# Fitting a helical minibinder to pantoate-beta-alanine ligase

This site asks a binder to cover exposed leucines and a tyrosine while also satisfying the charged side chains and backbone groups around them. The target is pantoate-beta-alanine ligase from Falsiroseomonas stagni, and the binder is an 82-residue minibinder. All structures and outcomes here come from computation, not experiment.

Target sequence: MREADGLAMSSRNIRLSPAERALAPLLPKLMRDALDRIANGAPPDPVLTDAQDQLRAAGFAPDYLALVQPETLAPWQSGPGRLLAAARLGDVRLLDNVALAAPG

Starting binder: SEEEFFRRFLRSRFRRFIQRLLADEDGLSEFASAFEDDEDAEDIVEEMLAAVVKPAMAGEPPDEEEQWRLLRRFYRIYERHQ

Each mutant is compared with its parent, the best design up to that point. Replacements are always in the binder.

## Helix 3 and the approach to helix 2

The first mutant combines Glu42 to Gln, Ala50 to Ile, Val53 to Leu and Lys54 to Arg. Glu42 hydrogen-bonds to target Ser10 and Ser11 and pairs with target Arg12. The other three lie against or near target Tyr64, with Lys54 also pairing with target Asp63. Predicted binding is far weaker, and no reliable pose emerges. Lost charge or crowding around the tyrosine could be responsible.

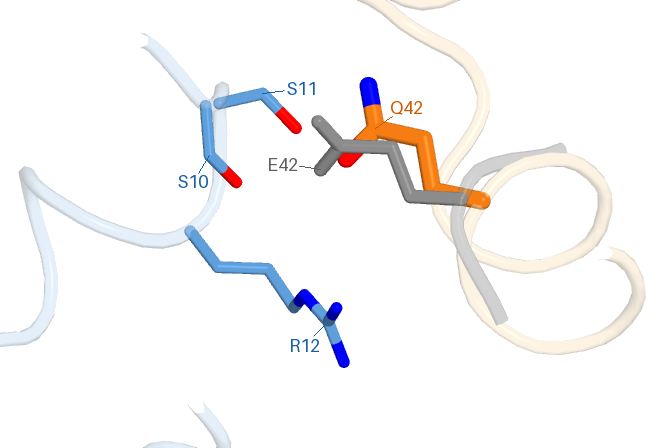
Glu42 to Gln, overlaid on the parent's pose near target Ser10, Ser11 and Arg12, with the old side chain gray, the new orange and target residues blue. Here and below, any dashes link polar atoms that lie close in one sampled model; the text goes by what most predictions agree on, which may be fewer bonds.

Glu30 to Asn, Ser33 to Asp and Leu49 to Phe alter two residues that graze target Met1 and a leucine resting on target Leu95. This mutant underperforms in silico. Its placement is uncertain, so a poorly fitting phenyl ring is only a guess.

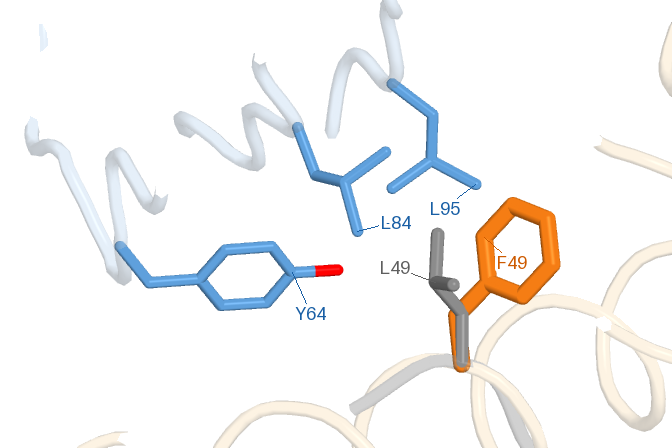
Leu49 to Phe, with target Tyr64, Leu84 and Leu95.

Next come Glu25 to Ala, Asp26 to Pro and Glu30 to Pro. Loop residue Glu25 runs along target Asn97 to Ala99, while Asp26 hydrogen-bonds to the backbone of target Met1, which Glu30 skims. The result is a predicted loss. Pro26 meets target Arg2, but those hydrogen bonds disappear, as does the one from binder Asp24 to target Arg82. The rigid prolines may distort the start of helix 2.

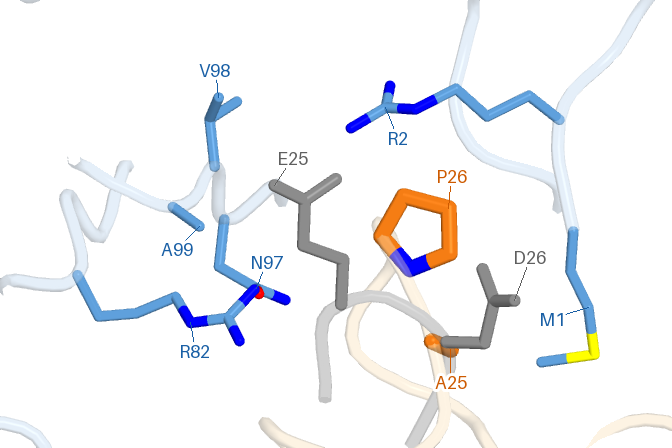
Glu25 to Ala and Asp26 to Pro, with target Met1, Arg2, Arg82 and Asn97 to Ala99.

Another mutant carries Arg15 to Lys, Glu46 to Ile and Ala50 to Leu. Glu46 forms salt bridges with target Arg12 and Arg93, whereas the other two hardly reach the target. Predicted affinity is lower, with no dependable pose. Removing an acid from between two arginines is a plausible cause, though it is not isolated.

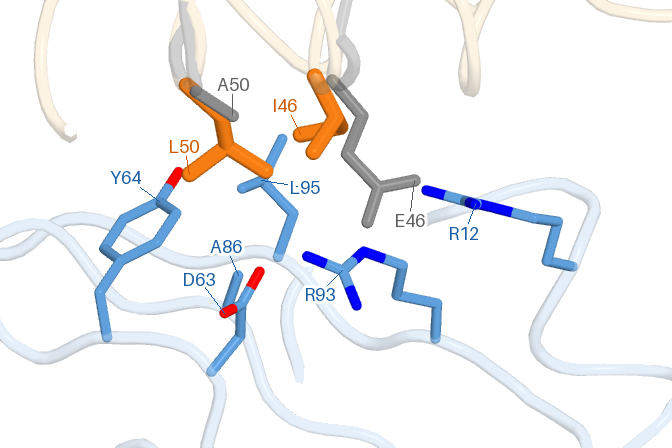
Glu46 to Ile and Ala50 to Leu, overlaid on the parent's pose near target Arg12, Tyr64 and Arg93.

## Positions 57 and 46 on helix 3

Glu2 to Pro, Asp24 to Ser and Met57 to Gln are made together. Glu2 has no lasting target contact, Asp24 bonds through its backbone to target Arg82, and Met57 covers target Tyr64 and Ala66. The mutant is predicted to bind better and becomes the parent. Ser24 keeps the backbone bond, Pro2 stays off the interface, and Gln57 hydrogen-bonds to the backbone of target Leu65. This comparison alone cannot apportion the credit.

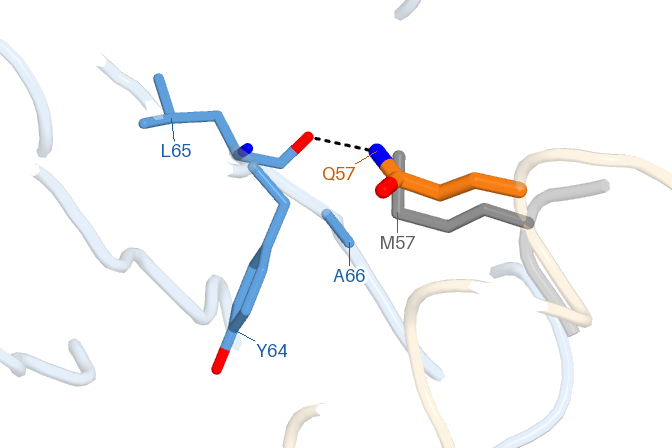
Met57 to Gln, with target Tyr64, Leu65 and Ala66.

Gln57 to Met, on its own, reverts the residue contacting target Leu65 and Ala66. Predicted binding is essentially unchanged, so Gln stays. Met still touches Ala66 without the hydrogen bond, suggesting that the earlier gain owes more to Pro2, Ser24 or both.

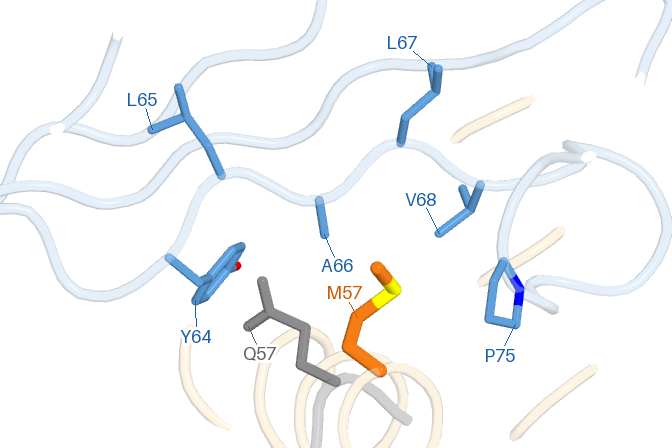
Gln57 to Met, with target Tyr64 to Val68 and Pro75.

Glu46 to Asp shortens the acid that bridges target Arg12 and Arg93. It outperforms the parent in silico and is carried forward. Asp46 retains both salt bridges and fits against both arginines and target Leu95, although binder Leu28 and Leu49 come off that leucine. The shorter side chain probably places the same charge more snugly, with less flexibility to give up.

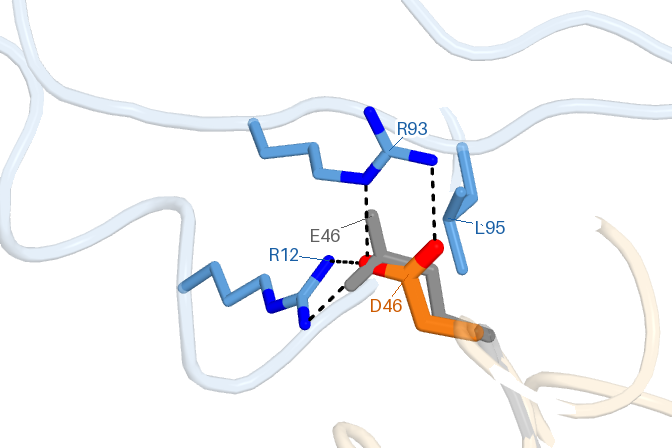
Glu46 to Asp, with target Arg12, Arg93 and Leu95.

## The hydrophobic patch and its rim

Gln19 to Ile comes with Leu28 to Phe and Ala56 to Arg. Gln19 hydrogen-bonds to the backbone of target Glu71 and leans on target Leu73; the others brush target Asn97 and Pro75, respectively. Predicted binding is weaker. Ile19 trades its hydrogen bond for packing, Phe28 meets Asn97, and Arg56 bonds to the Leu73 backbone, while binder Ser29 loses its bond to target Met1. These mixed changes offer no clear explanation.

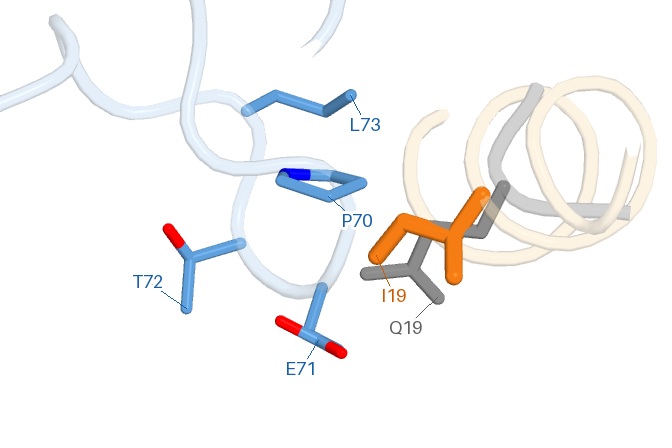
Gln19 to Ile, with target Pro70 to Leu73.

Val53 to Ile adds a carbon to a residue sitting on target Tyr64. Predicted affinity holds level, and Val is retained. Ile also reaches target Leu84, so there seems to be room here but little reward for filling it.

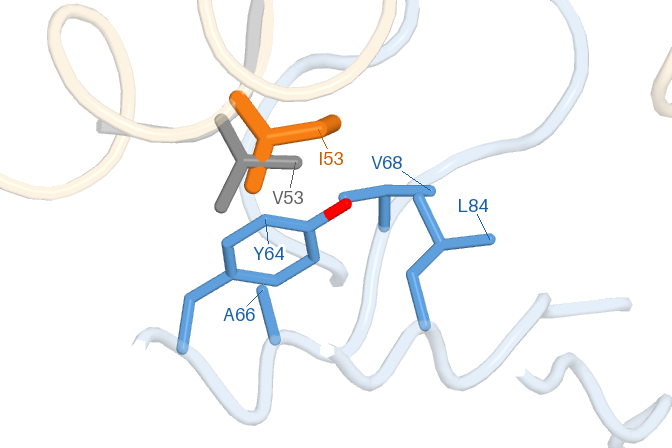
Val53 to Ile, with target Tyr64, Ala66, Val68 and Leu84.

Glu39 to Pro changes a helix 3 residue in glancing contact with target Ser11. The mutant performs much like the parent in silico and is not kept. Pro39 has no persistent target partner, consistent with a peripheral position.

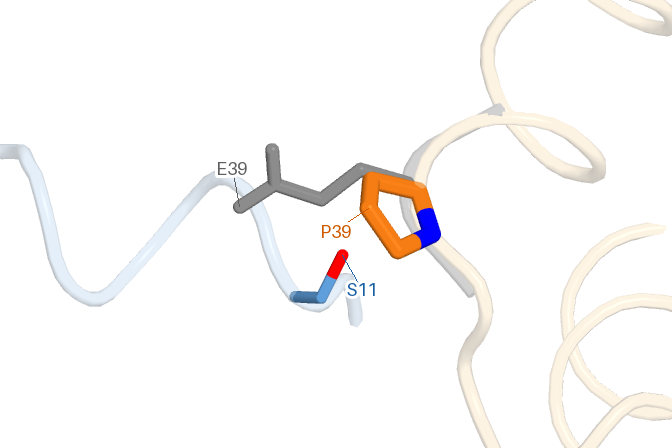
Glu39 to Pro, with target Ser11.

Leu22 to His is combined with Glu39 to Gln and Gln57 to Leu. Leu22 lies on target Leu84 and bonds through its backbone to target Arg82; Glu39 skirts target Ser11, and Gln57 touches target Ala66. A large predicted loss follows. Positions 39 and 57 keep their contacts, but His22 leaves both partners for target Pro70, and neighboring helix 1 contacts go too. A polar ring may be a poor match for this spot.

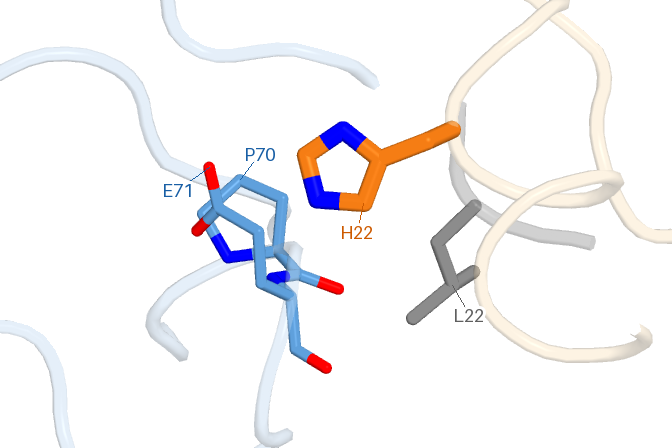
Leu22 to His near target Pro70 and Glu71, with the parent overlaid on the mutant's pose.

Leu28 to Tyr enlarges a helix 2 residue that only just reaches target Asn97. There is no appreciable predicted change, and Leu stays. Tyr28 spreads over target Leu95, Asp96 and Asn97, but binder Glu25 loses its backbone bond to Asn97, perhaps cancelling the benefit.

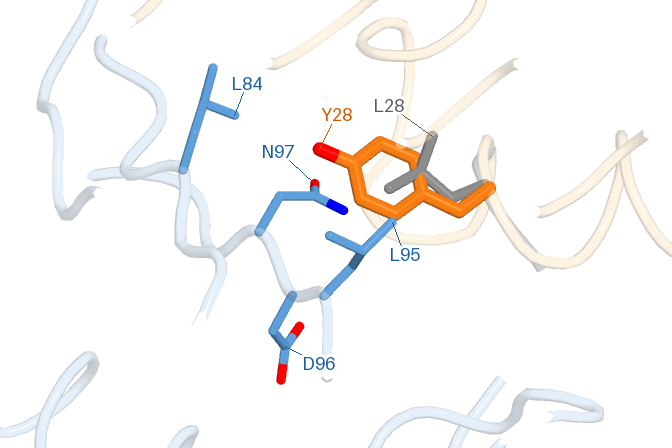
Leu28 to Tyr, with target Leu84 and Leu95 to Asn97.

## Helices 1 and 3 around target Leu84

The next mutant has Leu22 to Trp, Asp46 to Gly, Val53 to Tyr and Gln57 to Ile. On the target, the old residues contact Arg82 and Leu84, the Arg12 and Arg93 pair, Tyr64, and Ala66, respectively. It is predicted to bind far worse and cannot be placed with confidence. Two bulky rings, a missing acid and a helix-weakening glycine are all possible causes.

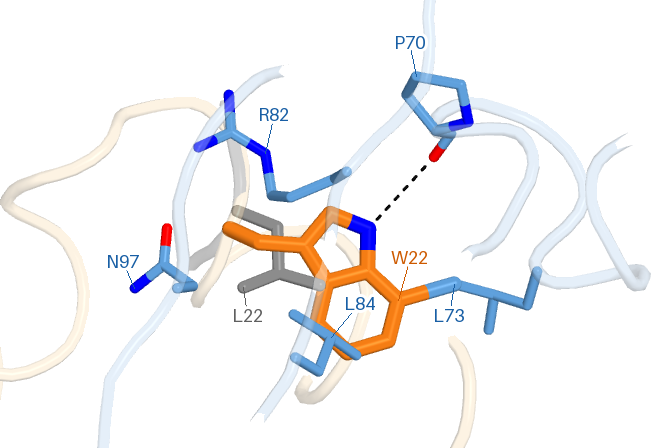
Leu22 to Trp, with target Pro70, Leu73, Arg82, Leu84 and Asn97.

Asp46 to Glu, Leu49 to Tyr and Val53 to Ile run along one face of helix 3. Asp46 holds the target's arginine pair, while Leu49 lies near target Tyr64 and Val53 rests on it. Predicted affinity is much lower. The binder shifts, Tyr49 settles on target Tyr64 and Ala66, and Glu46 bridges only to target Arg93. Since Ile53 alone is neutral, the longer acid and the new ring are the likelier causes.

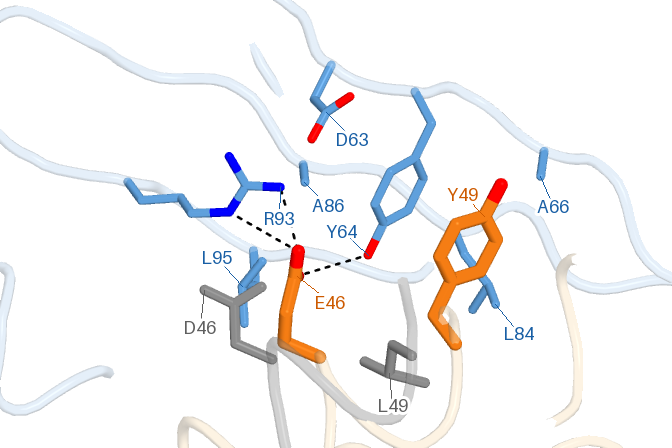
Asp46 to Glu and Leu49 to Tyr, with target Tyr64, Ala66, Arg93 and Leu95.

Leu22 to Gln, Asp26 to Tyr and Gln57 to Phe replace the partners of target Leu84, Met1 and Ala66, respectively. The mutant underperforms by a wide margin in silico. Phe57 adds packing on target Val68 and Pro75, but Gln22 keeps only faint contacts and Tyr26 disengages. Losing those two footholds probably outweighs the added surface.

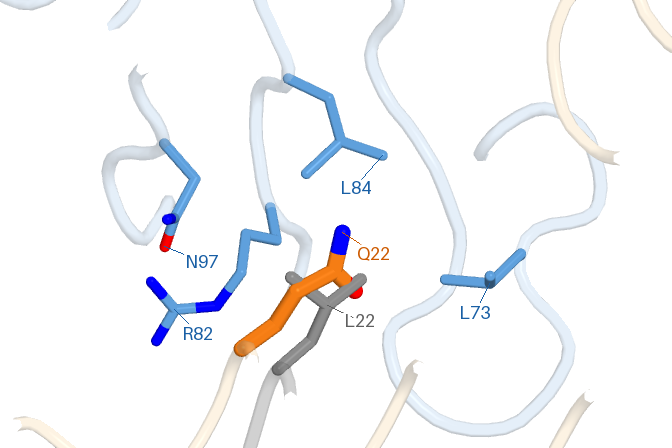
Leu22 to Gln, with target Leu73, Arg82, Leu84 and Asn97.

Gln19 to Ile and Leu22 to Thr come with Ala32 to Val and Ala41 to Val. Gln19 contacts target Glu71 and Leu73, Leu22 contacts target Arg82 and Leu84, and neither alanine has a steady target partner. Predicted binding is stronger, and all four are kept. Ile19 lies along target Glu71 to Leu73, Thr22 preserves both of leucine's contacts, and binder Ala23 takes over from Ser24 in bonding to Arg82. Compact threonine may let helix 1 seat well. The valines make no lasting target contact but could act indirectly, and Ile19 also appears in an earlier losing mutant, so the credit belongs to the set.

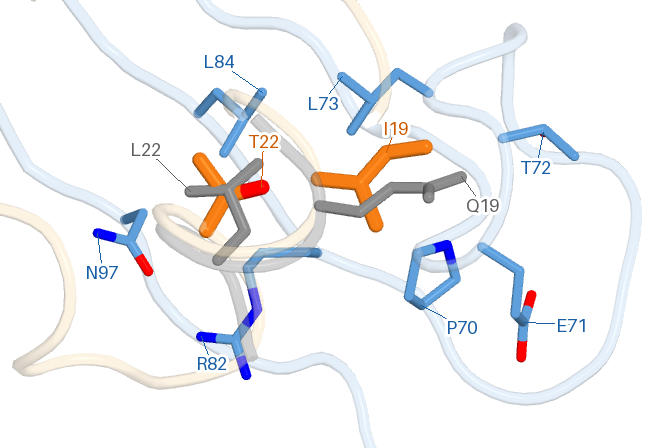
Gln19 to Ile and Leu22 to Thr, with target Pro70 to Leu73, Arg82 and Leu84.

## The whole interface

That mutant is the best overall, with a confidently modelled interface and far stronger predicted binding than the start. It carries Pro2, Ile19, Thr22, Ser24, Val32, Val41, Asp46 and Gln57.

Final binder: SPEEFFRRFLRSRFRRFIIRLTASEDGLSEFVSAFEDDEDVEDIVDEMLAAVVKPAQAGEPPDEEEQWRLLRRFYRIYERHQ

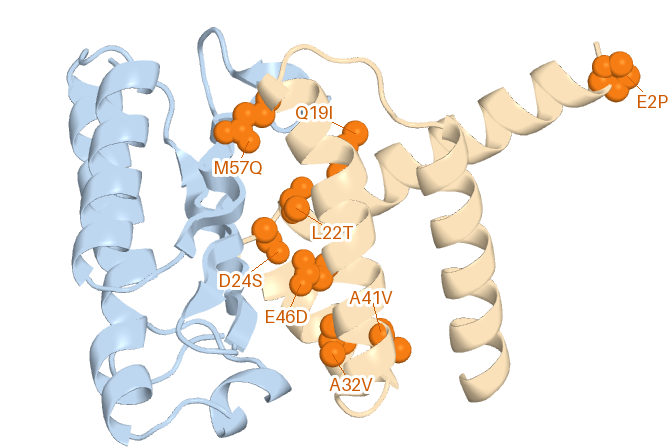
The final complex, with the target pale blue, the binder pale orange and side chains that differ from the start as orange spheres.

The predictions favor acids at binder positions 42, 43 and 46 facing target Arg12, with position 46 also reaching target Arg93. Asp over Glu at 46 is the one gain traced to a single replacement. Binder Lys54 pairs with target Asp63, while binder Glu25 and Asp26 hold the target's first two residues.

For packing, they favor modest aliphatic side chains: binder Ile18, Ile19 and Val52 on target Leu73, and Val or Ile at 53 on target Tyr64. Position 22 suits Leu or Thr, touching target Leu84 with its backbone bonded to target Arg82. Positions 28, 39 and 57 tolerate the single replacements tried.

They disfavor removing the interface acids, prolines at 26 and 30, aromatics at 49, and His, Gln or Trp at 22, although each warning comes from combined replacements. Extra contact area alone brings no predicted gain in these mutants.